Side-chain replacements in a nanobody against CutA

The surface covered by this nanobody combined two helices, a stretch of beta sheet and the neighbouring loops of the divalent ion tolerance protein CutA from Alphaproteobacteria. It offered acidic side chains, aromatic rings and exposed backbone. All structures and binding outcomes described here were computed rather than measured.

Target sequence: MSGHAETPALIWCPFPDEESALSAVNTLLDEGLAACGNLLPGMTSVFVWNGEKDTAREFGLLVKTNAALLDAAVGRLAELHPYETPAVLGWRCDAGAPDTVAWLARIGAPQC

Starting nanobody: QVQLVESGGGLVQAGGSLTLSCVASGRTFSIIAMGWFRQAPGKEREFVAAIVRKNGFTNYADSVKGRFTISRDDAKNTVYLQMNSLKPEETAVYYCAALVRPGSLTRPDSYDYWGQGTQVTVSS

Here is the predicted structure of the unmutated complex.
């Protein structure tokens, strides 16, 4: 199950605002790289930047895709992102509800 | 280590137009985004518009969408704010600001560098 091209996959990335996150996920949907994105407001990020601890108010973006598209979707999201070096991380899911797995497997599939 | 200088403020009648400019100097390569904020007397500084350096993505406050346009000239390290159909309530000091660390495009406390401000007065 893990490692199959149709395995569900997720991508997590903080964004500096809702509009840039919406624009990025809409582009992924239009390009057939993802099926869905969830935006999470009210996030406080804690990080080190240039050797100093800092905090920021950011939006979280959770993207739903599949293992076959994961590397391409991660790369595309990084290109679309406002930051030069955005924290874009993806992973394959170990489990999913059958209808969810079937839905995500259809992203980018050829039509017959 | 970023210096910002605004210009273009002044007096304009309601319904009129005005273009603000902001010239950045210093370590401009560190800039993630340039923003415009405004502050009327006795009020908090409020977000107006921002433009991202990497890809030109723009964000506008709802109150100015469709009337204001932010743009840039990378060769001049300059960001512009075109303000059309100005309203008297938009009378304020307009500030240019630079975001150089990850943070909210729309929150003043995310921006580390600020210009001195330019007065815009919209008469009725």

Residues are numbered sequentially along each chain, without an antibody numbering scheme. The starting binder relied mainly on its second and third binding loops, CDR2 and CDR3. CDR2 lay against target residues D17 to S23 and A78 to E84, while CDR3 reached P16, D17, Y83 and the strands bearing W49, D54 and R57.

Round 1 tested R101L in CDR3, and predicted recognition of the target was far poorer than in the starting design. The arginine had rested against target W49 and formed a salt bridge with target D54. Leucine cannot pair with an acid, which may explain the loss, but the variant could not be placed reliably enough to show its contacts.

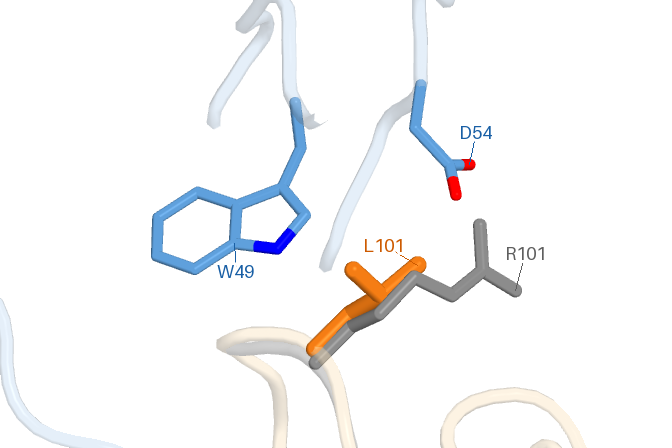
R101L near target W49 and D54, with the old side chain in gray, the new one in orange and target residues in blue. Dashes in these pictures mark polar contacts in a single prediction; the text counts only contacts that most of the models share.

Round 2 tried K54L in CDR2, and predicted affinity fell sharply. The lysine had hydrogen-bonded to the backbone of target A78, H81 and Y83 and leaned on E84. No dependable pose emerged for the variant. Carbonyls exposed near the end of a helix suit a positively charged donor, a role leucine presumably could not fill.

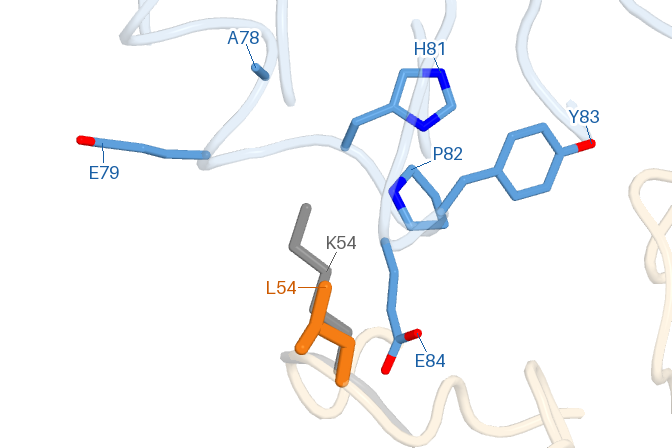
K54L near target A78, H81, Y83 and E84.

Round 3 made the replacement R101K, and computed binding increased, making this the best design so far. Lysine kept both the contact with target W49 and the salt bridge to D54, while binder F57 lost its contact with target S23. These contacts did not explain why lysine did better than arginine.

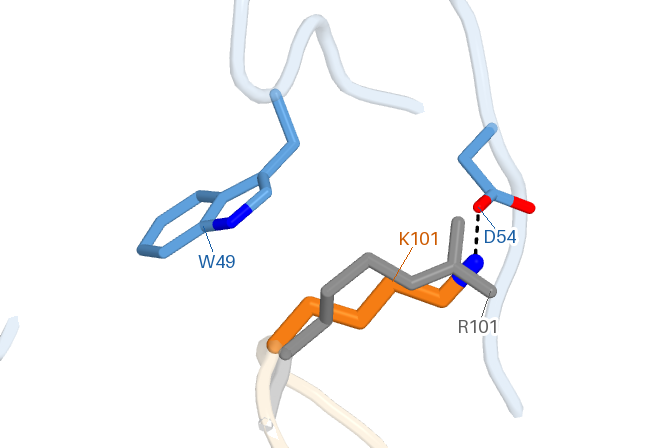
R101K beside target W49 and D54.

Round 4 combined F57R+V100S+K101R, a large predicted setback. In CDR2, position 57 traded its packing against target E19 and S20 for a hydrogen bond to S23. In CDR3, position 100 only grazed target W49 before and after, and the restored arginine still paired with D54. Losing the aromatic ring and undoing the previous gain may both have contributed, but their effects could not be separated.

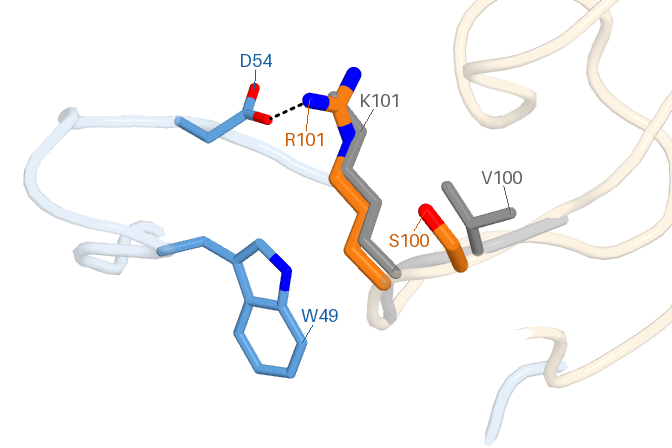
V100S+K101R with target W49 and D54.

In round 5, I32L in CDR1 made the nanobody a far poorer predicted binder than the best design so far. Isoleucine had packed against target Y83, which leucine scarcely reached. The two side chains have the same size but branch at different carbons, so this contact seemed to depend on shape as well as hydrophobicity.

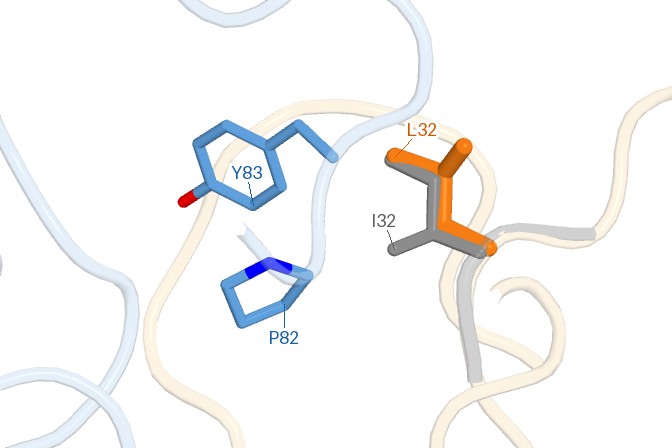
I32L near target P82 and Y83.

In the K101M variant of round 6, modelled recognition of CutA was much poorer. Methionine still lay against target W49 and D54, but the salt bridge was gone. Because methionine resembles lysine in length and flexibility, the result pointed to the positive charge as the important feature.

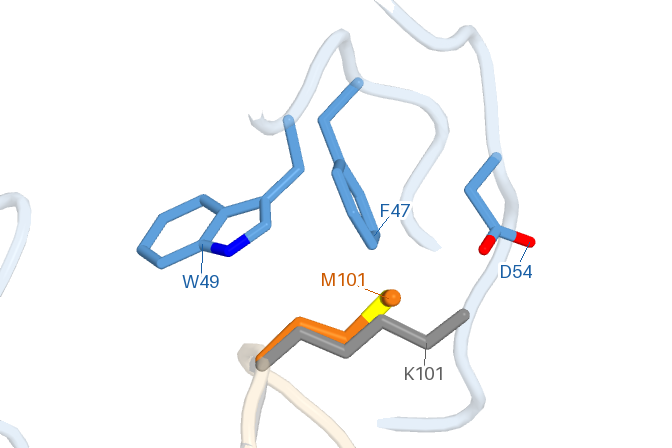
K101M with target F47, W49 and D54.

For N59S in round 7, predicted affinity fell. This CDR2 asparagine had hydrogen-bonded to target D17, whereas serine only brushed D17 and E19. Serine can also donate a hydrogen bond, but it was probably too short to make this one.

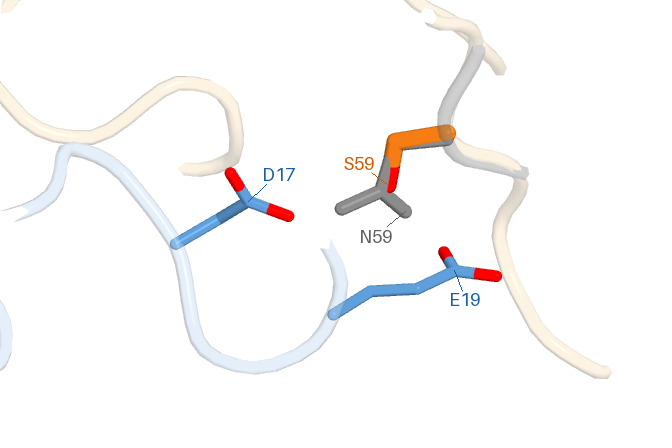
N59S near target D17 and E19.

Round 8 introduced P102T in CDR3, and computed binding decreased greatly. Proline had nestled against target W49 and Y83, and the variant had no trustworthy placement. A proline ring fits well against aromatic faces and also restricts its own backbone, so threonine may have cost packing, loop shape or both.

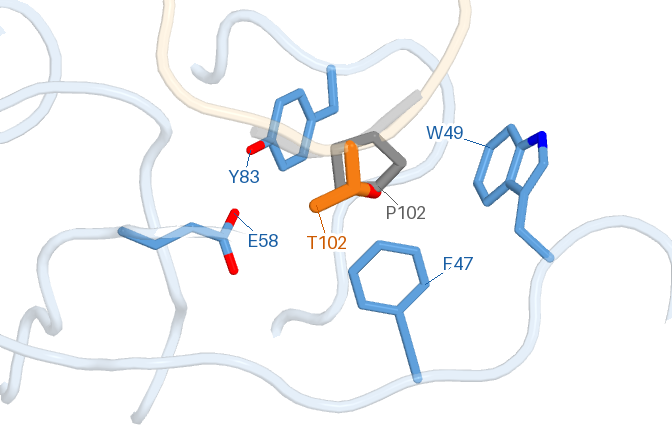
P102T among target F47, W49, E58 and Y83.

Round 9 tested F57W+P102D+R107Q, which the prediction treated as a severe setback. Beforehand, binder F57 had contacted target E19 and S20, P102 had met W49 and Y83, and R107 in CDR3 had rested on target R57. The new complex was too uncertain to interpret. Placing an acid against aromatic rings was a plausible cause, though no replacement could be blamed alone.

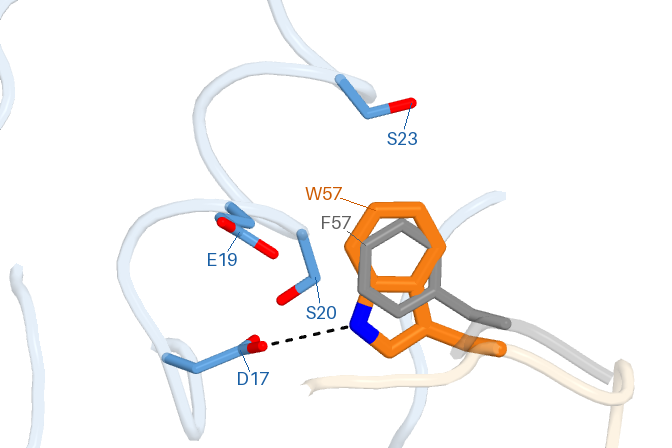
F57W near target D17, E19, S20 and S23.

In round 10, R53W+V100T+T106V gave a poorer predicted binder than the best design so far. Position 53 in CDR2 and position 106 in CDR3 had no persistent target contact in either design, and position 100 stayed at the fringe of target W49. The contacts therefore left the decline unexplained.

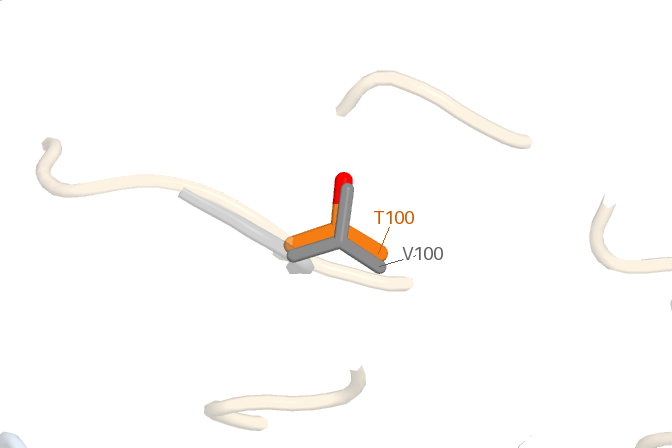
V100T, with no target residue close enough to be drawn.

Round 11 tried K101E, and predicted recognition was far poorer. Glutamate still lay against target W49, but it put a negative charge beside D54 where lysine had formed a salt bridge. Together with the leucine and methionine results, this suggested that the site needed a positive side chain.

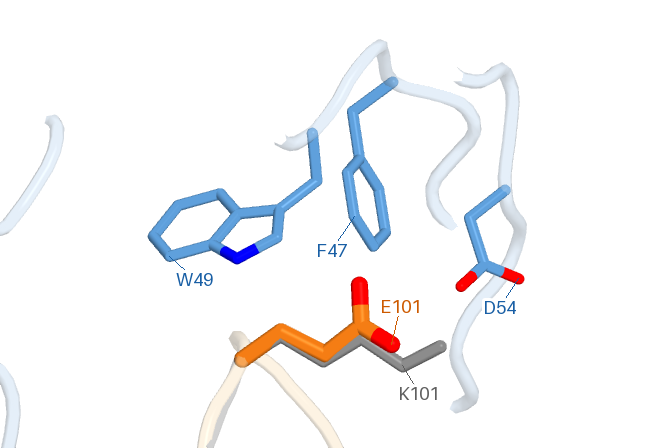
K101E with target F47, W49 and D54.

For V52S in round 12, modelled affinity dropped. This CDR2 position touched target P82 with either side chain. Elsewhere, binder N55 gained a hydrogen bond to the backbone of target H81 and F57 regained S23, while L105 lost its contact with target D17. A small polar serine may have covered the proline ring less well than valine did.

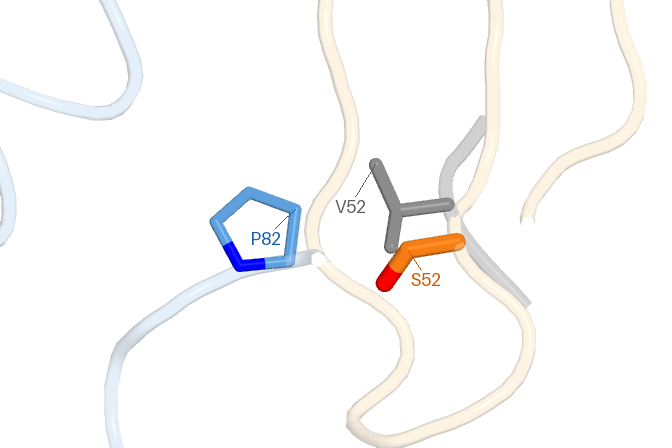
V52S beside target P82.

Round 13 combined V52T+R53W+F57S, and computed binding decreased, leaving the R101K variant as the best design so far. Threonine kept the contact with target P82 and position 53 still had no stable partner, but serine at 57 lost the packing against target E19 and S20. Binder K54 and S104 gained contacts with target P82 and R57, respectively. The missing ring was a likely contributor, although this round did not isolate it.

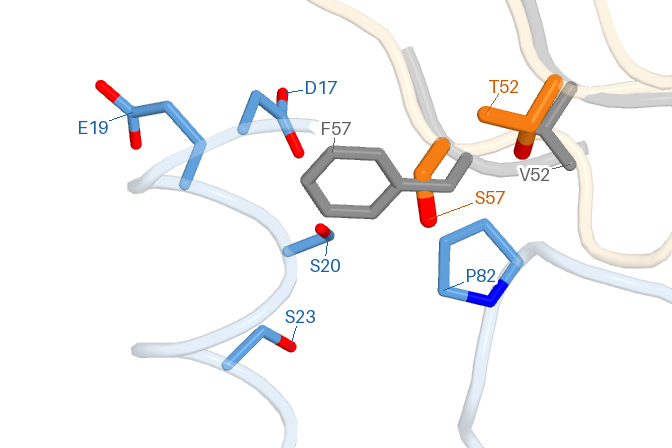
V52T+F57S with target D17, E19, S20, S23 and P82.

Round 14 made the replacement G103N in CDR3, a predicted improvement that was carried forward with R101K. The backbone at position 103 kept its hydrogen bond to target Y83, while the new side chain packed against A56 and hydrogen-bonded to the backbone of R57. Binder S104 also settled against target R57. Asparagine appeared to use space that glycine had left empty, supplying an amide to an exposed strand.

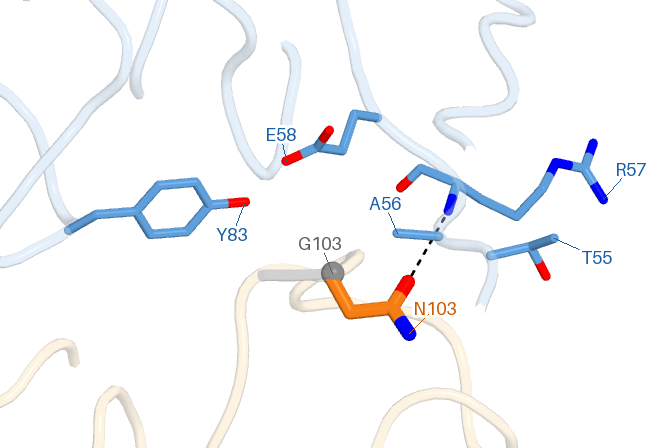
G103N near target A56, R57 and Y83.

In round 15, S104D+L105M+S110G, all in CDR3, made a better predicted binder than the best design so far, and all three were kept. Positions 104 and 105 retained their backbone hydrogen bonds to target R57 and P16, respectively, along with their packing, while position 110 had no steady partner before or after. Binder R53 regained a salt bridge with target E84, and N59 regained contact with E19. Aspartate may have complemented the charge of target R57, although no salt bridge appeared there, and methionine may have fitted P16 and D17 more closely. No single replacement could be credited.

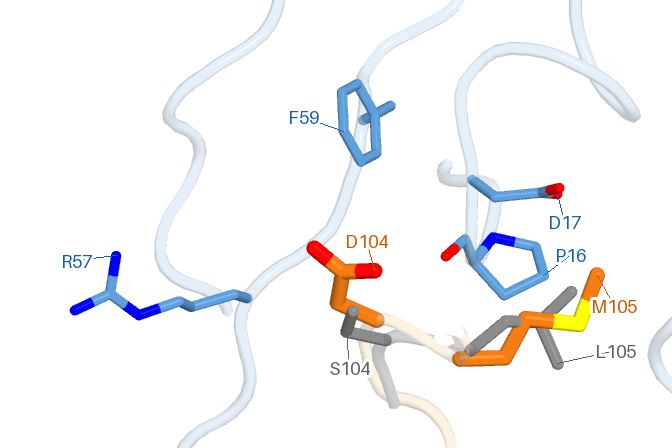
S104D+L105M with target P16, D17, R57 and F59.

Round 16 tested F57T, and predicted recognition was far poorer than in the best design so far. Phenylalanine had covered target E19, S20 and S23, and the variant could not be positioned with confidence. A broad ring probably suited this helix face better than a small polar group, although the contacts did not explain why the combination containing F57S had suffered less.

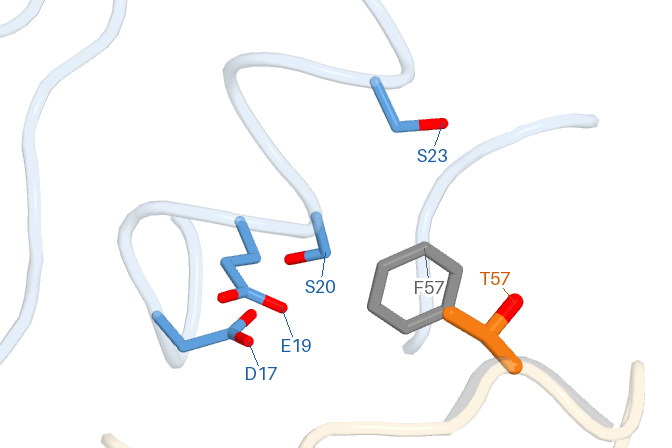
F57T laid onto the earlier design's pose, near target D17, E19, S20 and S23.

The best design overall came from round 15. It carried R101K+G103N+S104D+L105M+S110G, had a confidently modelled interface, and was predicted to bind far better than the starting nanobody.

Final sequence: QVQLVESGGGLVQAGGSLTLSCVASGRTFSIIAMGWFRQAPGKEREFVAAIVRKNGFTNYADSVKGRFTISRDDAKNTVYLQMNSLKPEETAVYYCAALVKPNDMTRPDGYDYWGQGTQVTVSS

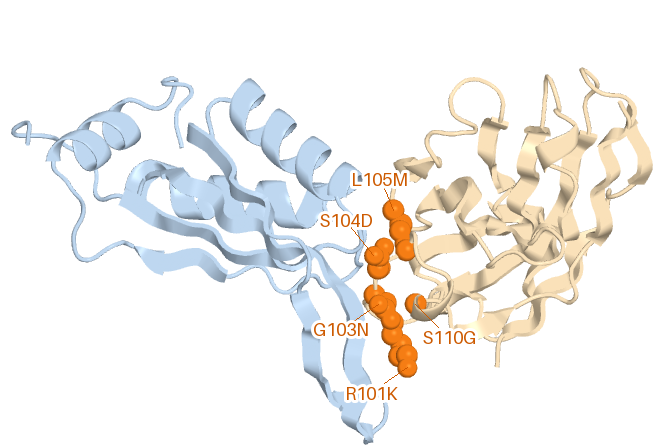
The whole final complex, with the target in pale blue, the binder in pale orange and the side chains that differ from the start as orange spheres.

Taken together, the predictions favored a binder with a positive side chain at 101, preferably lysine, lying against target W49 and pairing with D54. They also favored polar side chains that reached their partners: lysine at 54 for the target backbone around A78 to Y83, asparagine at 59 for D17, and asparagine at 103 for the backbone of R57. The preferred packing came from binder I32 and P102 on target Y83, V52 on P82, and F57 on the helix bearing E19 and S20. Binder D104 and M105, which held the target through backbone hydrogen bonds, were favored only as a group with G110. The predictions argued against neutral or acidic residues at 101, leucine at 54, small polar residues at 52, 57 or 59, altered branching at 32, and loss of the proline at 102.